# An antibody Fv against a dinitrogenase iron-molybdenum cofactor protein

A lysine stood out at this site, set between a histidine and a proline in a loop that both antibody chains touched. The target was the dinitrogenase iron-molybdenum cofactor protein from a Clostridiales bacterium.

Target sequence: MIIAVASMKDQVAQHFGHCESFLLYNTDNSQTKNIPNPGHKPGFLPNFLGDQGVEVIIAGGMGVAAIEIFNSRNIQVITGAQGSALEAALAFSRGELDSTGAACEEHGH

Starting Fv: VH: EVKLVESGGGLVAPGGSLKLSCAASGFTFEYSALSWVRQTPEKRLEWVAYIDYNGDQTYYPDTVKGRFTISRDNAKNTLYLQMSSLKSEDTAIYYCIRYLFDDTYWGQGTTLTVSS VL: DVLMTQTPLSLPVSLGDQASISCRSSQTLLDYYGDIYLEWYLQKPGQSPKLLIYRASNRASGVPDRFSGSGSGTDFTLKISRVEAEDLGVYYCFQSTEDTFTFGGGTKLEIK

Modelled complex:
């Protein structure tokens, strides 16, 4: 299983789209990889992360529209995470991290 | 250091063809979306092609659609622009552009002149 | 296509002045992430354009804090709090929210 964490200076980013990088943690071999956030365009990040084999995305927050696009790619979204990006990935891999379920509304709809 | 080096510009007659190249280094090429943007002699900037990280999605404005083809070779870290049916309006400096979430990187450009 | 209307076309200033440049889009620049993909570029003479502001209000790396971007929806503004000689050149706004990308017509910032 490959878990991605939206990261800012080794911490969980508080907004998915405003991170410096994605920390990818592979639970099968315990290896990590950092990918600079490549930006942008509708559908770019869910498609890109899916093509990297990502099955779970962890962030502090994410907008409802983005959550729906990730879910349509069969990528599970975990929001409400805080602290070390690596520790968040490890906690999830051990069943110790659950989503708060809150969606971030950054813009009025 | 991120580097984008365009090449292949020159003088071409109307109706001719030309292929531009952009050699990239200093970043993971296959993670990046890329574009070609041209600057006309009047100093207007015009986007002319976009390609996503794996080449599955390409976009063009109506002004070049059907005449220009963007492509990439991720094994060679190279972006291409194939241009055909060239018109005098295509005379411009052509820039290769790499997108990142908090920055964009532009090459120095290569010049295309379309003139009889 | 999204039309980007940039005003003024020329902005003469004295050094130390505040400068303000407007960019208006024909439709909203909000993407499905809830972000506004509006950028500002400066092209100094003899150079390629360089990014100043991304997502309407965020300064790119190395850009002085005298530059600020603001706006939402269709109306955007770039402000320079105190113009310096190195700020002279042509400013462009740019949108990349959909499958077509559009520059504004440019604003030449010059000494009056």
């Amino acid at each position: 299983m490959i878990i991605a964490v939206a990261s800012m200076k080794d911490q969980v980013a508080q907004h998915f789209g405003h991170c410096e990088s994605f920390l990818l943690y592979n639970t099968d071999n315990s290896q990590t990889k950092n990918i600079p956030n490549p930006g942008h365009k509708p559908g770019f990040l869910p498609n890109f992360l899916g093509d990297q084999g990502v099955e779970v995305i962890i962030a502090g927050g994410m907008g409802v529209a983005a959550i729906e696009i990730f879910n349509s790619r069969n990528i599970q979204v975990i929001t409400g995470a805080q602290g070390s990006a690596l520790e968040a990935a490890l906690a999830f891999s051990r069943g110790e991290l659950d989503s708060t379920g809150a969606a971030c509304e950054e813009h009025g709809h | 250091e991120v580097k984008l080096v365009e090449s292949g510009g020159g003088l071409v007659a109307p109706g001719g063809s030309l292929k531009l190249s952009c050699a990239a280094s200093g970043f993971t090429f296959e993670y990046s979306a890329l574009s070609w943007v041209r600057q006309t002699p009047e100093k207007r900037l015009e986007w002319v092609a976009y390609i996503d990280y794996n080449g599955d999605q390409t976009y063009y404005p109506d002004t070049v659609k059907g005449r220009f083809t963007i492509s990439r070779d991720n094994a060679k870290n190279t972006l291409y622009l194939q241009m055909s049916s060239l018109k005098s309006e295509d005379t411009a400096i052509y820039y290769c552009i790499r997108y990142l979430f908090d920055d964009t990187y532009w090459g120095q450009g290569t010049t295309l002149t379309v003139s009889s | 296509d999204v039309l980007m209307t940039q005003t003024p076309l020329s902005l003469p200033v004295s050094l130390g002045d505040q400068a303000s440049i407007s960019c208006r889009s024909s439709q909203t620049l909000l993407d499905y992430y809830g972000d506004i993909y509006l950028e500002w570029y400066l092209q100094k003479p003899g150079q390629s354009p360089k990014l100043l502001i991304y997502r309407a209000s965020n300064r790119a790396s190395g850009v002085p804090d005298r530059f600020s971007g603001s706006g939402s929806g269709t109306d955007f503004t770039l402000k320079i709090s105190r113009v310096e000689a190195e700020d002279l050149g042509v400013y462009y706004c740019f949108q990349s929210t959909e499958d077509t990308f559009t520059f504004g017509g440019g604003t030449k910032l010059e000494i009056k």

All structures and binding outcomes here were computed, and none was measured. Binder residues carry H: or L: for the heavy or light chain, target residues have no prefix, and numbering is sequential along each chain. The parent sequence means the best design at the time.

## 1. H:Tyr53 and L:Gly34

The first variant had glutamate in place of H:Tyr53 and aspartate in place of L:Gly34. The CDR-H2 tyrosine lay against Phe44, Phe48 and Asp51, hydrogen bonding to Asp51 and the Asn47 backbone, while the CDR-L1 glycine's backbone bonded to His107. Predicted affinity turned out far lower. No reliable pose emerged, but trading an aromatic ring for a carboxylate beside Asp51 was a plausible cause.

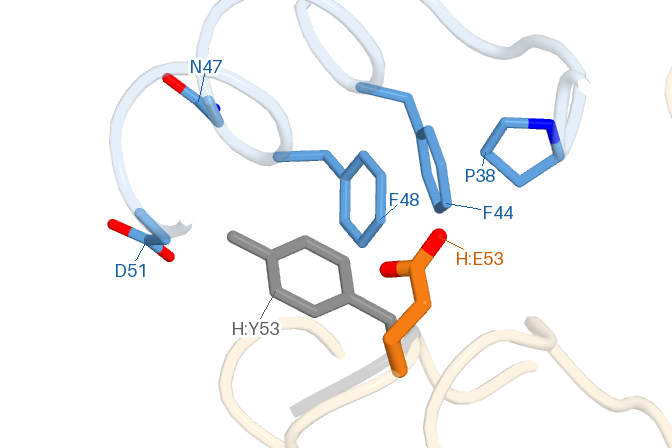
Glutamate in place of H:Tyr53, laid onto the parent's pose, with the old side chain gray, the new one orange, and target Phe44, Phe48 and Asp51 blue. Only one of the repeated predictions is pictured each time, with dashes for its possible hydrogen bonds; a bond that most other predictions lack is treated as absent in the text.

## 2. H:Tyr31 and L:Asp35

Next came phenylalanine in place of H:Tyr31 and glutamine in place of L:Asp35. The CDR-H1 tyrosine bonded to Lys33 and covered Ile35 and Phe48; the CDR-L1 aspartate bonded to His18, close to the like charge of Glu106. The variant behaved in the model as an equivalent binder and was not kept. Phenylalanine lost the Lys33 bond but added Gln52 to its packing, and glutamine only grazed Gly17 and His18. Relief of repulsion may have offset the lost bonds.

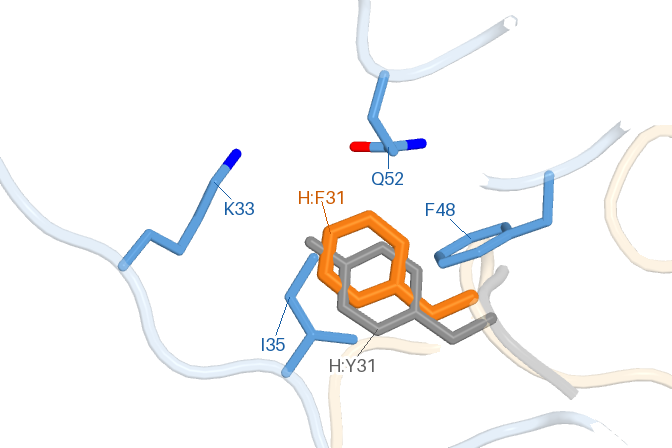
Phenylalanine in place of H:Tyr31, with Lys33, Ile35, Phe48 and Gln52.

## 3. H:Asp102

Arginine went in place of H:Asp102, a CDR-H3 residue with no steady target contact. The computed verdict was destabilizing for binding. Arginine merely brushed Met8 and Glu20, which did not explain the loss.

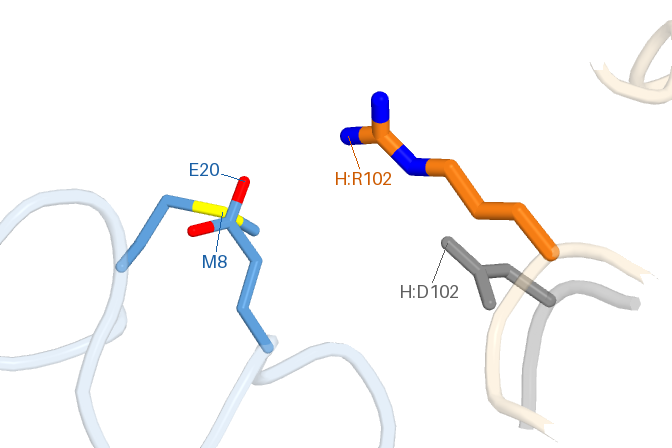
Arginine in place of H:Asp102, with Met8 and Glu20.

## 4. L:Phe101

Glutamate was put in place of L:Phe101 in CDR-L3, where the ring had scarcely reached Lys41. Given this replacement, the Fv was expected to bind better, and it became the parent sequence. The glutamate formed a salt bridge with Lys41, probably the source of the gain. The L:Thr97 backbone also bonded to that lysine, and L:Asp35 settled against His18.

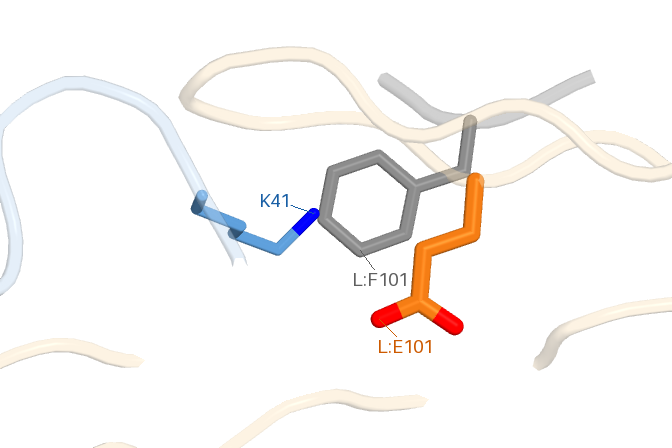
Glutamate in place of L:Phe101, with Lys41.

## 5. H:Asp52 and L:Thr97

This variant had asparagine in place of H:Asp52, which made no lasting contact from CDR-H2, and methionine in place of L:Thr97, whose backbone bonded to Lys41. Computed affinity came out higher, and both replacements were carried forward. Methionine rested on Pro42, asparagine grazed Phe44, and the backbones of L:Ser96 and L:Glu98 now held Lys41, although L:Tyr32 left Pro42. Either the new packing or the removal of a charge near Phe44 could have helped.

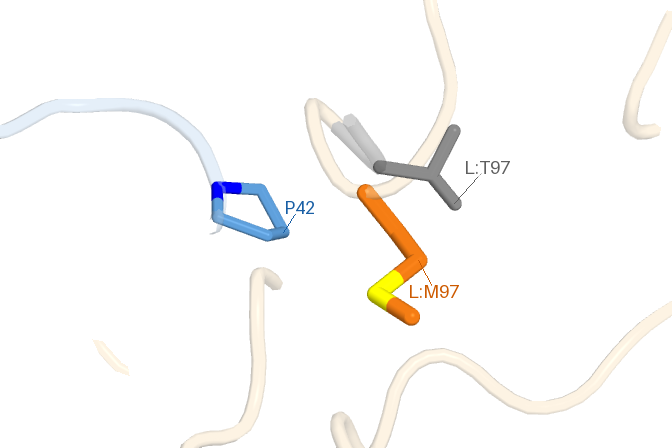
Methionine in place of L:Thr97, with Pro42.

## 6. H:Tyr53 and H:Phe101

Histidine went in place of H:Tyr53, on the Phe44 helix, and leucine in place of H:Phe101. That CDR-H3 phenylalanine leaned on His18 and Asn37, its backbone pairing with those of Asn37 and Gly39. The variant was modelled as a compromised binder. Leucine preserved those contacts, and histidine lost only the bond to Asn47. Two smaller side chains may have filled the interface less well, but neither could be blamed alone.

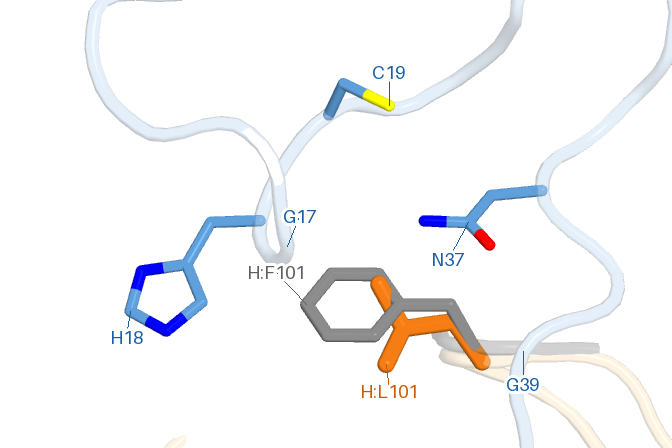
Leucine in place of H:Phe101, with His18, Asn37 and Gly39.

## 7. H:Ser32 and H:Phe101

Leucine in place of H:Phe101, over His18 and Asn37, was now paired with phenylalanine in place of H:Ser32, which had no stable contact from CDR-H1. The prediction judged the pair destabilizing for binding. The new ring reached Pro38, but the backbone bond to Gly39 disappeared, as did one from L:Asp99 to Lys41. The added bulk perhaps disturbed the fit along the target's loop.

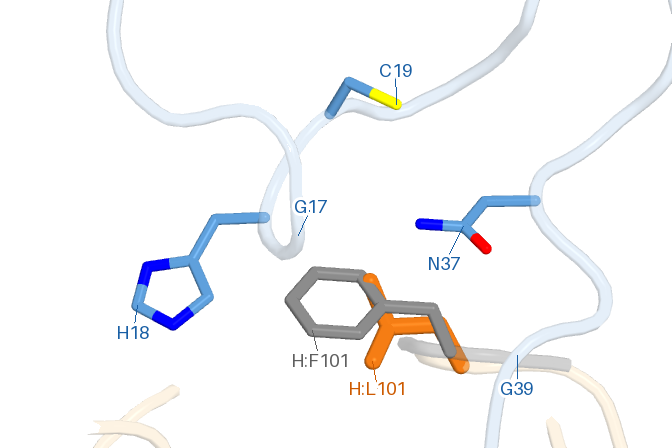
Leucine in place of H:Phe101, beside Gly17, His18, Cys19, Asn37 and Gly39.

## 8. H:Phe101 and H:Asp102

The same leucine in place of H:Phe101 came with arginine in place of H:Asp102, which in this parent lightly touched Glu20. So changed, the Fv was expected to bind about as well, and the parent sequence stayed. Leucine retained the phenylalanine's contacts and arginine lay against Glu20. Since arginine alone had been unfavorable in an earlier parent, its effect seemed to depend on its surroundings.

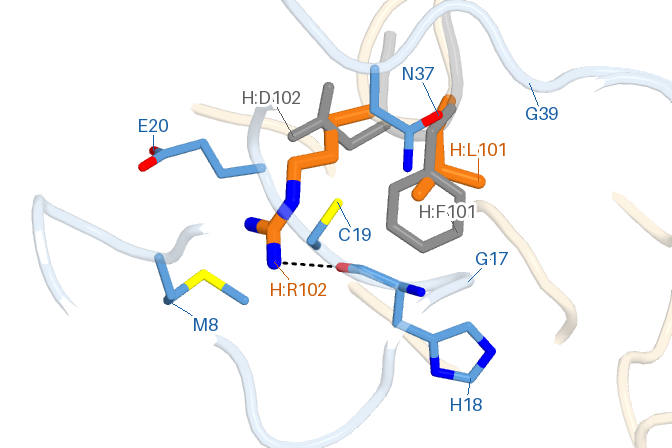
Leucine in place of H:Phe101 and arginine in place of H:Asp102, with His18, Glu20, Asn37 and Gly39.

## 9. H:Tyr53 and H:Phe101

Histidine in place of H:Tyr53, against Phe44, Phe48 and Asp51, was combined with isoleucine in place of H:Phe101, against His18 and Asn37. Predicted affinity turned out lower. Histidine again lacked the Asn47 bond, and isoleucine kept the backbone pairing but lost His18. Its β-branched shape may have had too little reach, though the two effects were not separated.

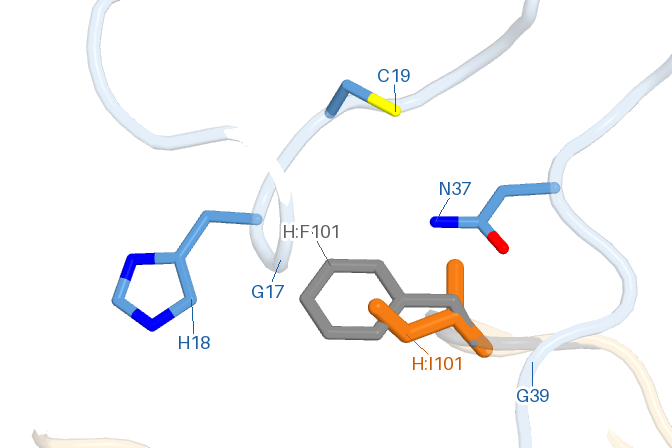
Isoleucine in place of H:Phe101, with His18, Asn37 and Gly39.

## 10. H:Leu100

Serine was tried in place of H:Leu100, the CDR-H3 residue resting on Pro36. In the model this variant behaved as a severely compromised binder. Serine only skimmed Pro38, Gly39 and His40, the pose shifted, and H:Tyr53 lost both Phe44 and its bond to Asn47. The leucine appeared to be a hydrophobic anchor that positioned the neighboring loops too.

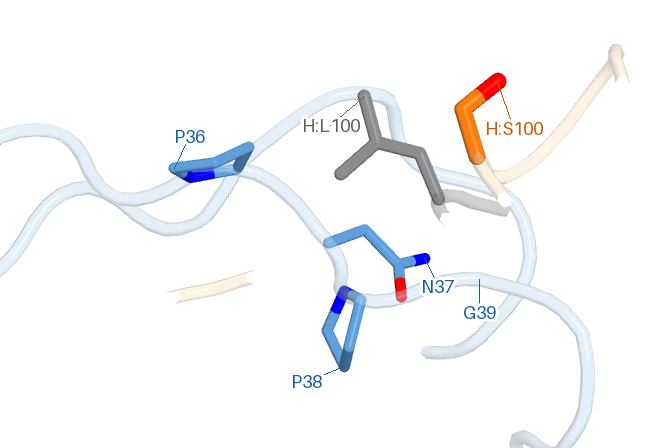
Serine in place of H:Leu100, with Pro36, Asn37, Pro38 and Gly39.

## 11. H:Tyr31 and H:Tyr50

Here phenylalanine stood in place of H:Tyr31, the hydrogen-bond partner of Lys33, and leucine in place of H:Tyr50, which flanked Lys41 from CDR-H2. The computed verdict was strongly destabilizing for binding. Phenylalanine gave up Lys33 and Gln52 and picked up Pro36, while leucine met His40 and Phe44 instead of Lys41. H:Leu100 also came off Pro36, and H:Tyr53 off Phe44. Because the phenylalanine had been tolerated in variant 2, losing H:Tyr50 was the likelier cause, though unproven.

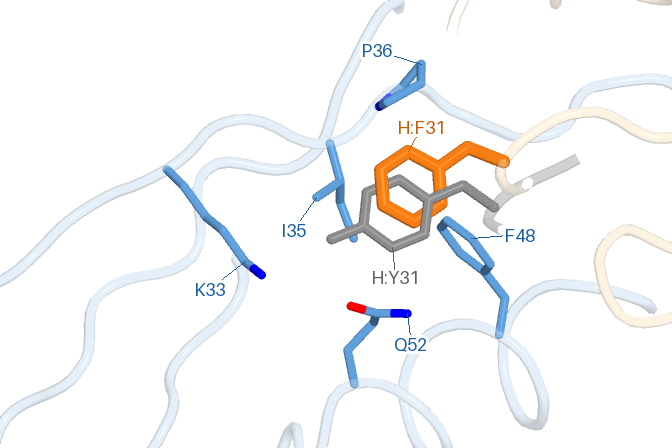
Phenylalanine in place of H:Tyr31, with Lys33, Ile35, Pro36, Phe48 and Gln52.

## 12. H:Leu100

Valine went in place of H:Leu100, the contact for Pro36. With it, the Fv was expected to bind worse. Valine missed Pro36 and made only glancing contact with Asn37, Pro38 and Gly39. The penalty was milder than with serine, suggesting that hydrophobicity helped but leucine's length mattered as well.

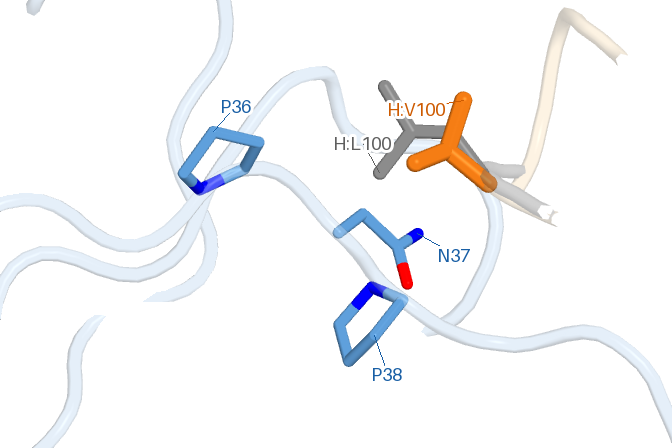
Valine in place of H:Leu100, with Pro36, Asn37 and Pro38.

## 13. H:Ala33 and H:Asn54

This variant carried valine in place of H:Ala33, which just reached Phe44 from CDR-H1, and tyrosine in place of H:Asn54, which bonded to Asp51 from CDR-H2. Modelled affinity came out far lower. Valine pressed on Phe44, tyrosine lay on Asp51 and bonded to its backbone, and L:Asp99 lost its backbone bond to Lys41. Crowding against the helix was possible, but the contacts did not account for so large a drop.

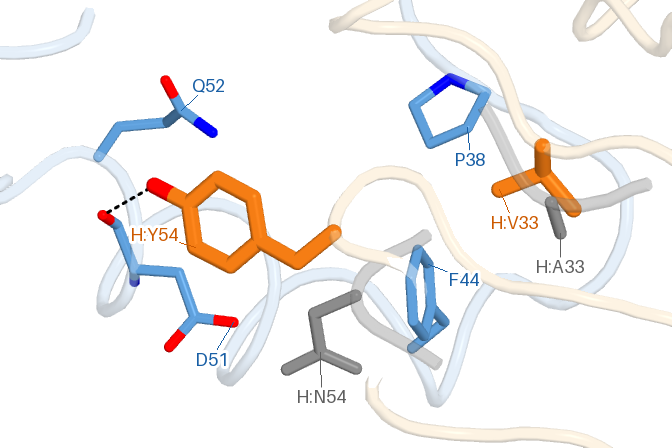
Tyrosine in place of H:Asn54 and valine in place of H:Ala33, with Pro38, Phe44, Asp51 and Gln52.

## 14. H:Phe101 and L:Glu101

Tyrosine went in place of H:Phe101, against His18 and Asn37, and threonine in place of L:Glu101, the salt-bridge partner of Lys41. The variant was predicted to be a much poorer binder, and no trustworthy pose was found. Threonine could not supply the charge pair, a likely cost given variant 4, and the tyrosine hydroxyl may have added to it.

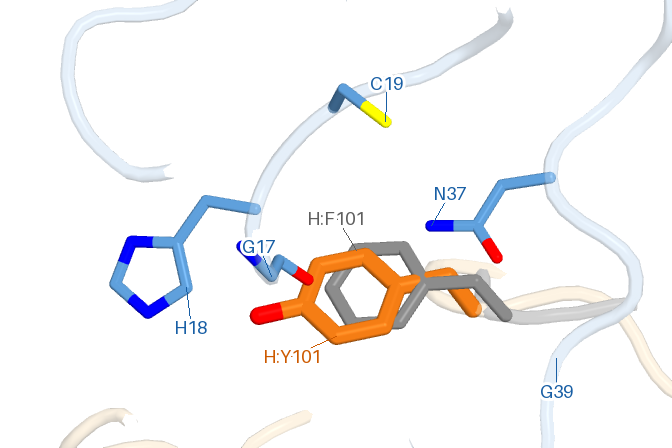
Tyrosine in place of H:Phe101, with His18, Cys19, Asn37 and Gly39.

## 15. H:Tyr53 and L:Tyr33

Histidine in place of H:Tyr53, on the Phe44 helix, was joined by aspartate in place of L:Tyr33, which covered Ala65, Ala66 and Ile69 from CDR-L1. The computed verdict was stabilizing for binding, and both replacements were kept. Histidine held Phe44, Phe48 and Asp51. Aspartate tucked against Gly63 and Ala65 and bonded to the backbones of Val64, Ala65 and Ala66, apparently capping the free amides at the start of a helix. That cap was the likelier source of the gain, since both earlier histidine variants had fared worse, but it was never tested alone.

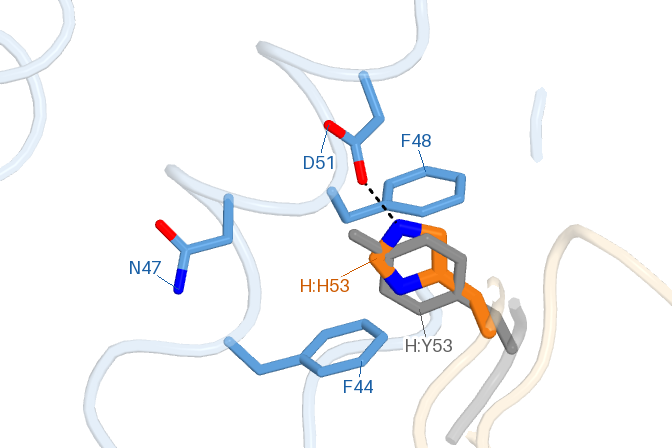
Histidine in place of H:Tyr53, with Phe44, Asn47, Phe48 and Asp51.

## The resulting design

Variant 15 was the best overall, with a confidently modelled interface and far better predicted binding than the start. It carried H:Asn52, H:His53, L:Asp33, L:Met97 and L:Glu101.

Final Fv: VH: EVKLVESGGGLVAPGGSLKLSCAASGFTFEYSALSWVRQTPEKRLEWVAYINHNGDQTYYPDTVKGRFTISRDNAKNTLYLQMSSLKSEDTAIYYCIRYLFDDTYWGQGTTLTVSS VL: DVLMTQTPLSLPVSLGDQASISCRSSQTLLDYDGDIYLEWYLQKPGQSPKLLIYRASNRASGVPDRFSGSGSGTDFTLKISRVEAEDLGVYYCFQSMEDTETFGGGTKLEIK

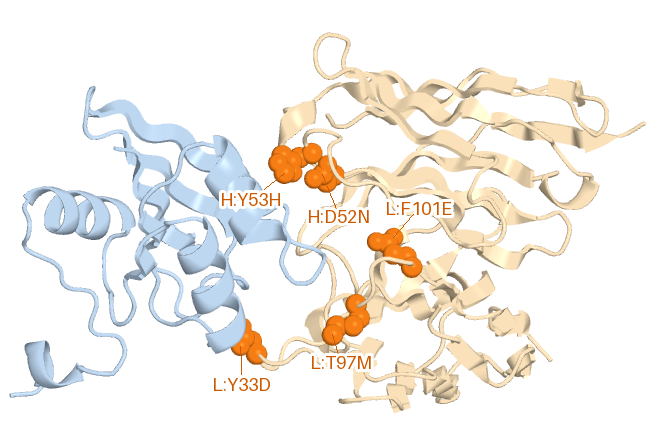
The final complex, with the target pale blue, the binder pale orange and the side chains that differ from the start as orange spheres.

## What the predictions favored

The predictions favored carboxylates where the target offered a charge or backbone amides: glutamate at L:101 for Lys41, the only gain traced to a single replacement, and probably aspartate at L:33 for the helix beginning at Val64. Asparagine at H:52 and methionine at L:97 helped as a pair, although neither was a main contact in the final model.

Around the lysine's loop, the favored arrangement had leucine at H:100 reaching Pro36, with H:Tyr50, H:Tyr99 and L:Tyr37 surrounding His40 and Lys41. Phenylalanine at H:101 covered His18 while its backbone paired with Asn37 and Gly39; leucine there was tolerated in only one combination. The Phe44 helix was best met by rings at H:31 and H:53, with hydrogen-bond donors for Asp51 at H:53 and H:54.

The clearest thing to avoid was a shorter side chain at H:100. On the weaker evidence of paired replacements, the predictions also disfavored an acid at H:53, extra bulk at H:32, H:33 or H:54, and the loss of either the H:50 ring or the L:101 charge.